# Mutating a nanobody against an archaeal UPF0033 domain-containing protein

Target sequence: MTFEDTPTETLDAKGLNCPMPVVEAKRAVDDLDDGDVLEVVATDPGSVNDVAGWADNTPGVELEAQDEDETGGDTSSSDEPTRTIYTHYVRKTE

Starting nanobody, numbered sequentially: EVQLVESGGGVVQPGGSLRLSCAASGFTDDFPYGYWYRQAAGIERELIAAILGGNYTLYVDSVKGRFTISRDNSENTMYLQMNSLRAEDTGLYYCARDDPYYSSLSPEEHNIWGQGTLVTVSS

Predicted structure:
Amino acid sequence: MTFEDTPTETLDAKGLNCPMPVVEAKRAVDDLDDGDVLEVVATDPGSVNDVAGWADNTPGVELEAQDEDETGGDTSSSDEPTRTIYTHYVRKTE
Amino acid sequence: EVQLVESGGGVVQPGGSLRLSCAASGFTDDFPYGYWYRQAAGIERELIAAILGGNYTLYVDSVKGRFTISRDNSENTMYLQMNSLRAEDTGLYYCARDDPYYSSLSPEEHNIWGQGTLVTVSS
């Protein structure tokens, strides 16, 4: 009913550099209903601090969870770069 | 009817400072959040600073520690204080905010834009 709920919307912010993931997340949250959850998928590691700081300083927005996961293949091939996916779960509370 | 008007641009030497202003009119809400973009010749506009709800500020790496975005809601004005300017900072600076009338049926513009103010950093 909180973090384990299916997010209402997913924002693809992969490839965007800070502060763009937060700017796009703010826009997406503005379009949600109260209680909805936005899943923000980013590749810039700065998004971890930026999303947390934004939520902490913005009434009506709460950070429910942050995850990181590895994508890409093994490191034996130069054509398969590894990158970290940062996923942020943000709830609109107002 | 809604407008953003930038001012404060000019010519400055490297290491110098400028303060840009963005006056807003015609909006029914205060100026709760806004953005500064810059555009160098031949390049797309890039976001360089944002002020979001709760006065939370964000910057691209290239301006962190040198530029400060702020606002004065009693004056409906947003500012960009630019210190330690470099030649690379030369460009046309725009203020922007989200369009309060945006809807899913409007396919385009998320921002209302000012006209731009030119900053030239030159020795």

All structures and changes in binding here come from prediction, not measurement.

## Step 1: Tyr56Ile

For Tyr56Ile, the predicted outcome is a loss of affinity. The binder's Tyr56, in CDR2, lies against target Gly53, Trp54 and Asn57, while the variant has no reliable pose. A helical glycine leaves a shallow surface that probably suits a flat ring better than a branched chain. The starting design remains the template, meaning the best so far.

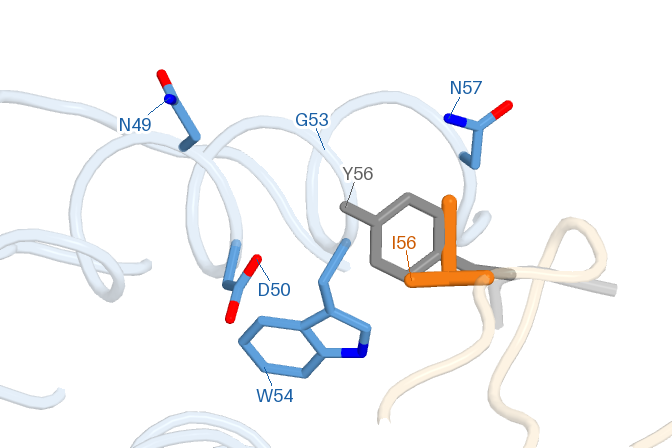
Tyr56Ile, with the old side chain gray, the new one orange and target residues, including Gly53, Trp54 and Asn57, blue. The close-ups each come from a single predicted structure, whose polar contacts are dashed; a bond that most other predictions lack is treated as absent in the text.

## Step 2: Leu52Glu

Under Leu52Glu, predicted binding is worse. Leu52 in CDR2 rests on target Trp54, and with glutamate no convincing complex emerges. Burying a charge against that ring is probably costly.

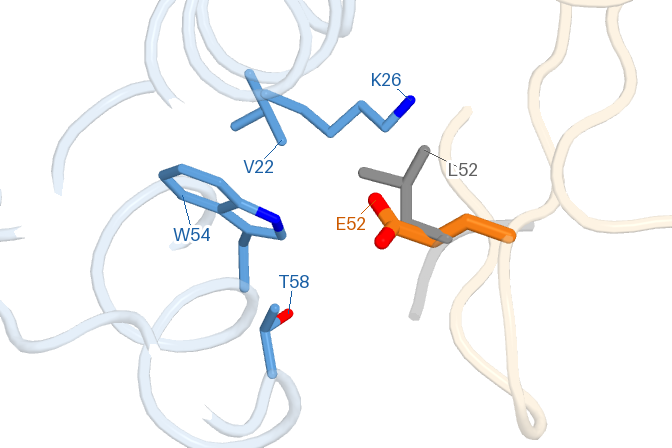
Leu52Glu beside target Val22, Lys26 and Trp54.

## Step 3: Gly54Arg

Carrying Gly54Arg, the binder improves in modelled binding. Gly54 in CDR2 only grazes target Asn57. Arg54 makes a backbone-to-backbone hydrogen bond with it and leans on target Pro59, although binder Gly53 loses its backbone bond to target Thr58. The gain may reflect added packing and a shifted loop more than charge. This becomes the template.

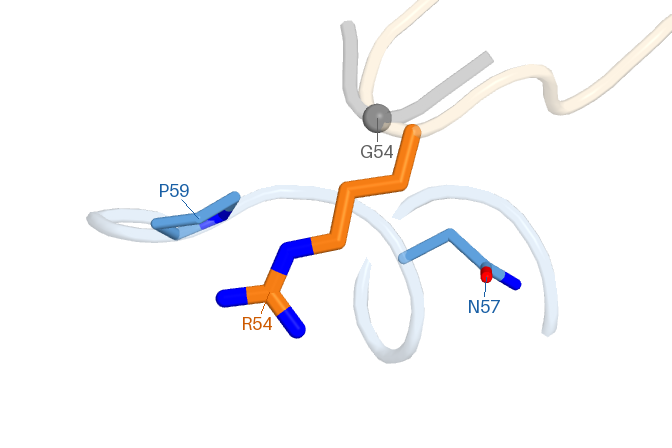
Gly54Arg with target Asn57 and Pro59.

## Step 4: Tyr56Arg/Asp98Ser

I'd sum up the prediction for Tyr56Arg/Asp98Ser as far worse. In the template, Tyr56 covers target Asp50, Gly53, Trp54 and Asn57 and hydrogen-bonds to the Asn49 backbone. Asp98 in CDR3 forms salt bridges with target Lys26 and Arg27. The variant cannot be placed confidently, and losing either the ring or the charge could be responsible.

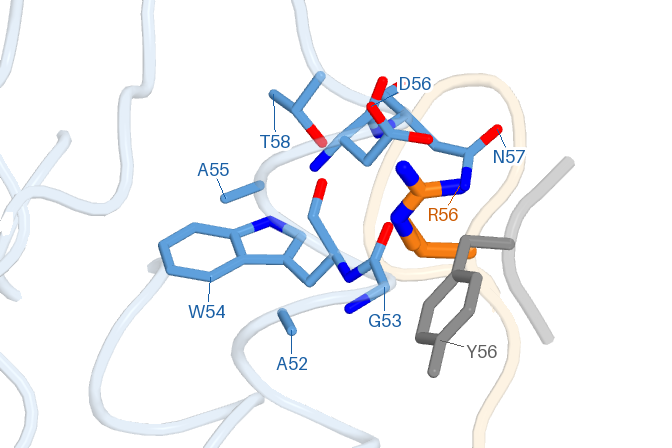
Tyr56Arg laid onto the template's pose, near target Gly53, Trp54 and Asn57.

## Step 5: Tyr35Asn/Leu52Tyr

What Tyr35Asn/Leu52Tyr does to computed binding is reduce it sharply. Tyr35 in CDR1 touches target Val23, and Leu52 sits against target Lys26 and Trp54. The variant has no dependable pose. Asparagine may be too short and polar for the valine, or tyrosine may fit poorly at 52, but the effects cannot be separated.

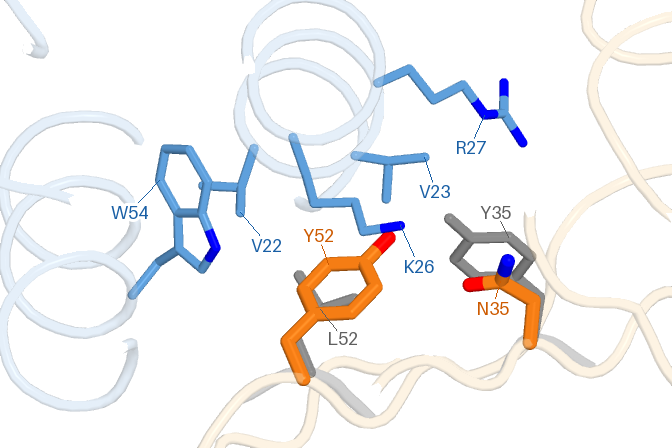
Tyr35Asn/Leu52Tyr around target Val23, Lys26 and Trp54.

## Step 6: Leu105Arg

The predicted result for Leu105Arg is lower affinity. Leu105 in CDR3 has no stable contact, whereas arginine forms a salt bridge with target Glu9. Binder Tyr33 also gains a hydrogen bond to target Trp54, and binder His110 meets target Arg27. These added contacts do not explain the loss.

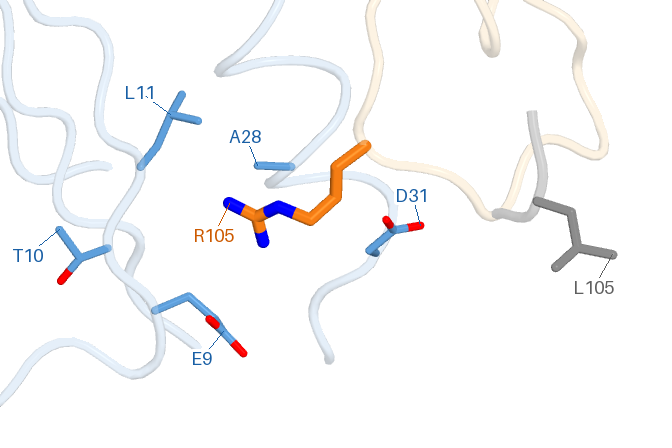
Leu105Arg near target Glu9 and Asp31, with the old binder laid onto the new pose.

## Step 7: Leu58Lys/Asn111Asp

With Leu58Lys/Asn111Asp, binding is expected to be worse. Leu58 in CDR2 nestles against target Pro19, Val22 and Asp50, while Asn111 in CDR3 hydrogen-bonds to target Arg27. Both new charges look complementary on paper, yet no trustworthy pose results. One possibility is that lysine is poorly accommodated beside the nonpolar proline and valine.

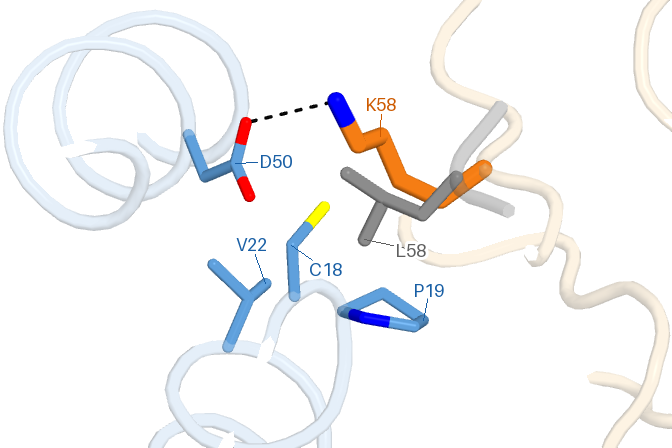
Leu58Lys with target Pro19, Val22 and Asp50.

## Step 8: Tyr33Arg/Tyr59Leu

Carrying Tyr33Arg/Tyr59Leu, the binder is severely impaired in predicted binding. Tyr33 in CDR1 lies along target Lys26, and Tyr59 in CDR2 just brushes target Cys18 and Pro19. The variant's placement is uncertain. I suspect repulsion between arginine and target Lys26 and Arg27, though neither mutation is isolated.

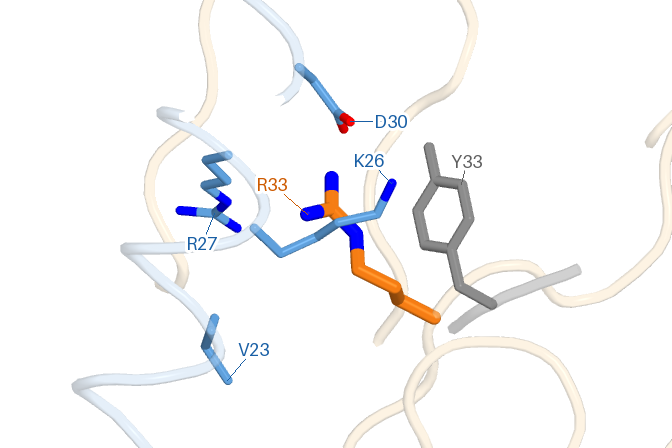
Tyr33Arg near target Lys26, Arg27 and Asp30.

## Step 9: Tyr56Arg

My short verdict on Tyr56Arg is much worse, as modelled. The ring spanning the target helix from Asp50 to Asn57 is gone, and no clear pose remains. Arginine apparently cannot replace that packing, even with an acid nearby. This mutation alone could account for step 4, leaving the effect of Asp98Ser unknown.

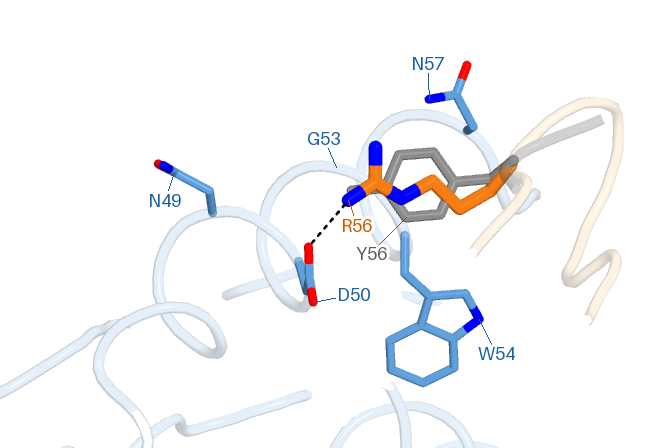
Tyr56Arg against target Asp50, Gly53, Trp54 and Asn57.

## Step 10: Leu52Trp/Tyr56Phe

Leu52Trp/Tyr56Phe improves predicted binding over the template. Trp52 keeps leucine's contacts with target Lys26 and Trp54 and adds Val22 and Val23, plausibly filling the nonpolar surface between two helices. Phe56 retains tyrosine's packing without the bond to target Asn49.

Elsewhere, binder Tyr33 gains a hydrogen bond to target Trp54, while binder Tyr35, Leu47 and Asn111 let go of target Val23, Met20 and Arg27, respectively. The gain belongs to the pair, and both enter the template.

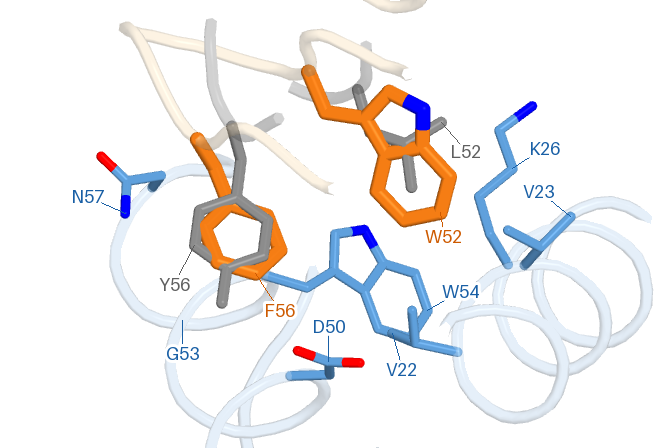
Leu52Trp/Tyr56Phe among target Val22, Val23, Lys26, Gly53 and Trp54.

## Step 11: Tyr33Glu

For Tyr33Glu, the computed outcome is a drop in affinity. Glutamate still lies along target Lys26 and adds a salt bridge to it, but approaches the like charge of target Asp30 and loses the hydrogen bond to Trp54. Binder Arg54 also loses its backbone bond to target Asn57. These costs seem to outweigh the new ion pair.

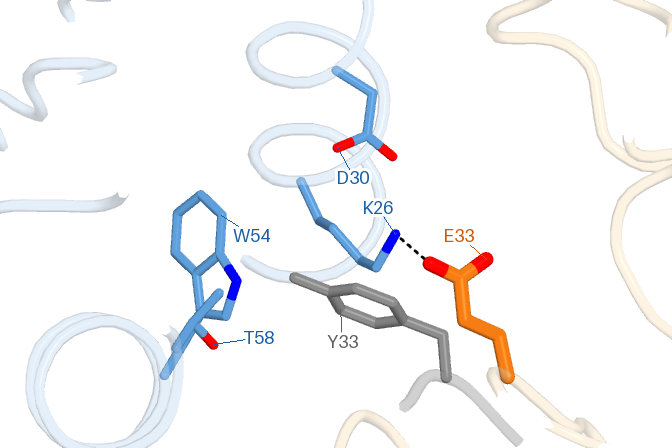
Tyr33Glu with target Lys26, Asp30 and Trp54.

## Step 12: Phe31Asn/Gly53Ala

Under Phe31Asn/Gly53Ala, modelled binding is better. Position 31 in CDR1 has no persistent contact before or after, and position 53 in CDR2 only skims target Asn57 and Thr58 either way. Hydrogen bonds from binder Tyr33 to target Trp54 and from binder Arg54 to target Asn57 disappear, so contacts do not explain the gain. Alanine might stiffen the loop, but that is a guess. Both mutations carry forward.

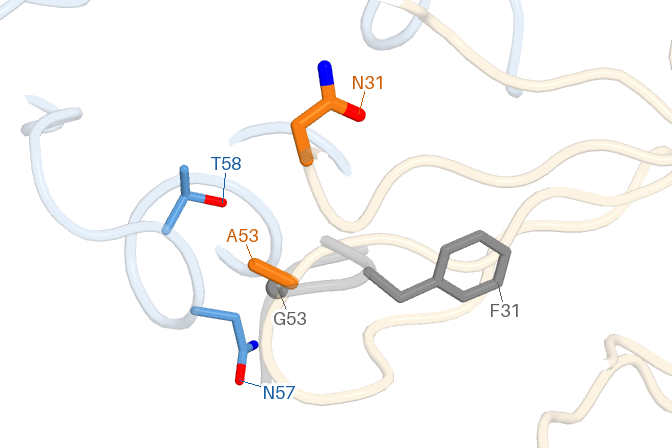
Phe31Asn/Gly53Ala with target Asn57 and Thr58.

## Step 13: Leu58Ile

With Leu58Ile, the binder is predicted to be greatly weakened. Isoleucine keeps contact with target Pro19 and Val22 but no longer reaches Asp50, and framework Tyr37 loses its hydrogen bond to target Arg27. Since the side chains are isomers, shape seems to matter here beyond hydrophobicity.

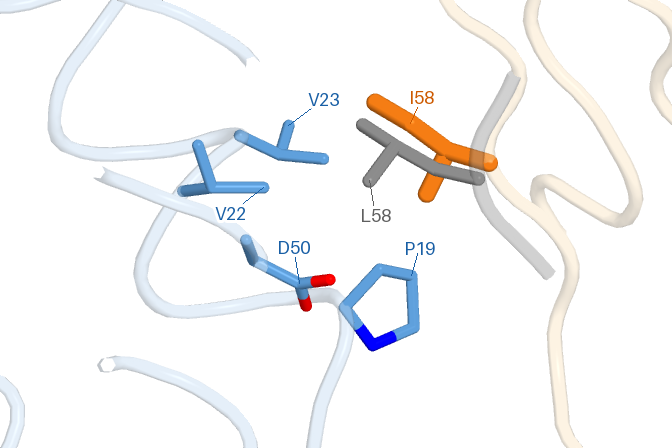
Leu58Ile beside target Pro19, Val22 and Asp50.

## Step 14: Phe56Tyr/Leu105Arg

In brief, the prediction for Phe56Tyr/Leu105Arg is far worse. Tyr56 stays on target Gly53, Trp54 and Asn57, but trades packing against Asp50 for a hydrogen bond to its backbone. Binder position 105 makes no lasting contact with either side chain. Such modest changes hardly explain so large a loss.

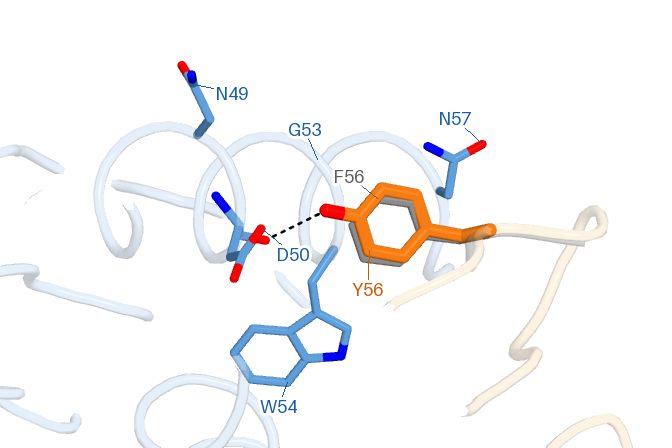
Phe56Tyr with target Asp50, Gly53, Trp54 and Asn57.

## Step 15: Trp52Met/Leu58Tyr

What Trp52Met/Leu58Tyr does to expected binding is cut it substantially. Met52 holds target Val22 and Val23 but gives up Lys26 and Trp54. Tyr58 keeps leucine's partners and adds a hydrogen bond to the target Asp50 backbone.

Binder Phe56 and Val60 lose target Asp50 and Pro19, respectively, while binder His110 and Asn111 pick up target Arg27. Reduced coverage at 52, crowding at 58 or both could be responsible.

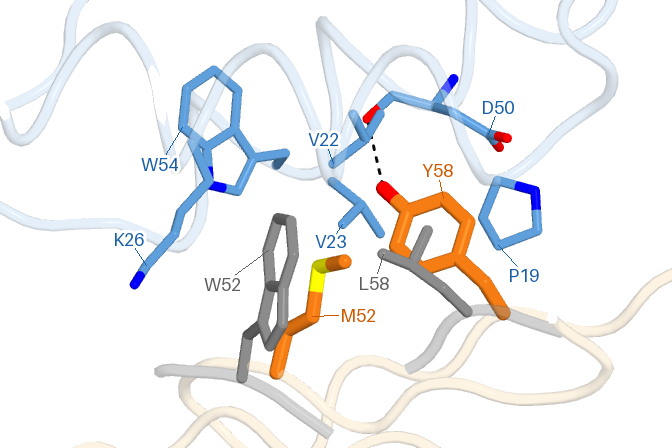
Trp52Met/Leu58Tyr among target Pro19, Val22, Lys26, Asp50 and Trp54.

## Step 16: Phe56Tyr

For Phe56Tyr alone, the predicted outcome is a loss of affinity. Packing against target Asp50 again gives way to a backbone hydrogen bond, and binder Arg54 loses its bond to the target Asp56 backbone. This template favors phenylalanine, perhaps because accommodating the hydroxyl shifts the loop.

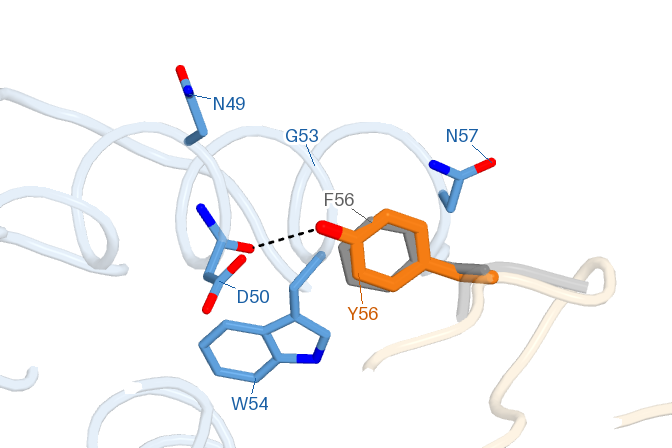
Phe56Tyr near target Asn49, Asp50 and Trp54.

## Step 17: Tyr33Phe/Phe56Thr

Under Tyr33Phe/Phe56Thr, computed binding is far worse. The template has Tyr33 on target Lys26 and Phe56 across the target helix at Gly53, while the variant finds no settled pose. Losing the ring at 56 would fit the isoleucine and arginine results, although Tyr33Phe may contribute.

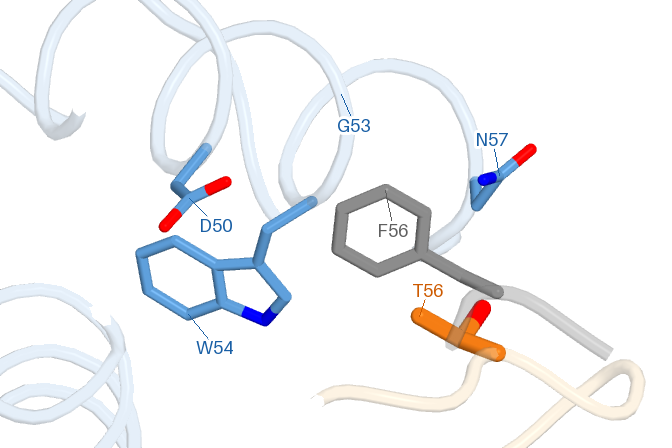
Phe56Thr against target Asp50, Gly53, Trp54 and Asn57.

## Step 18: Leu105Arg

Carrying Leu105Arg, the binder is essentially unchanged in predicted binding. Arginine forms salt bridges with target Glu9 and Asp31 where leucine has no steady partner. As in step 6, they bring no benefit, possibly because peripheral ion pairs struggle to repay the cost of shedding water and ordering a flexible chain. The template keeps Leu105.

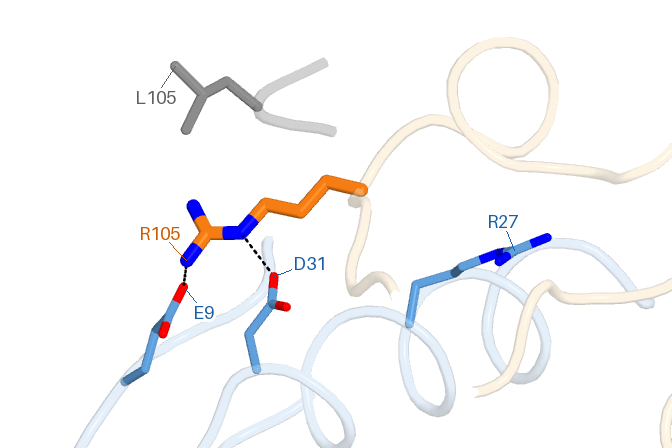
Leu105Arg with target Glu9, Arg27 and Asp31, with the old binder laid onto the new pose.

## The best design and what the target wants

The best design is the step 12 template, Phe31Asn/Leu52Trp/Gly53Ala/Gly54Arg/Tyr56Phe. It is predicted to bind far better than the start, with moderate confidence in the modelled interface.

Its sequence: EVQLVESGGGVVQPGGSLRLSCAASGFTDDNPYGYWYRQAAGIERELIAAIWARNFTLYVDSVKGRFTISRDNSENTMYLQMNSLRAEDTGLYYCARDDPYYSSLSPEEHNIWGQGTLVTVSS

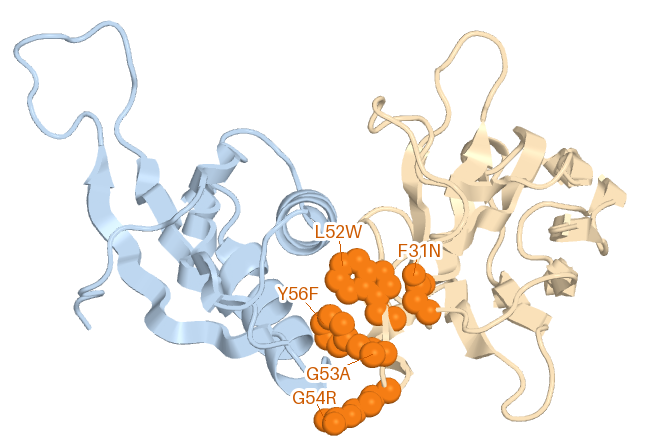
The whole complex, with the target pale blue, the binder pale orange and side chains that differ from the start as orange spheres.

The predictions favor an interface centered on CDR2. They prefer tryptophan at 52 to span target Val22, Val23, Lys26 and Trp54, phenylalanine at 56 over target Gly53, and leucine at 58 against target Pro19, Val22 and Asp50. Arginine at 54 extends the contact to target Asp56, Asn57 and Pro59.

Around that core, binder Tyr33 and Asp98 meet target Lys26 with a ring and a negative charge. Framework Tyr37 hydrogen-bonds to target Arg27, and the binder's nonpolar Leu47 and Val60 cover target Met20 and Pro19.

The predictions disfavor the nonaromatic residues tried at binder position 56, glutamate at 33 or 52, and even isoleucine at 58. They reward well-fitted packing more than extra polar contacts, such as a hydroxyl bond from 56 or salt bridges from 105.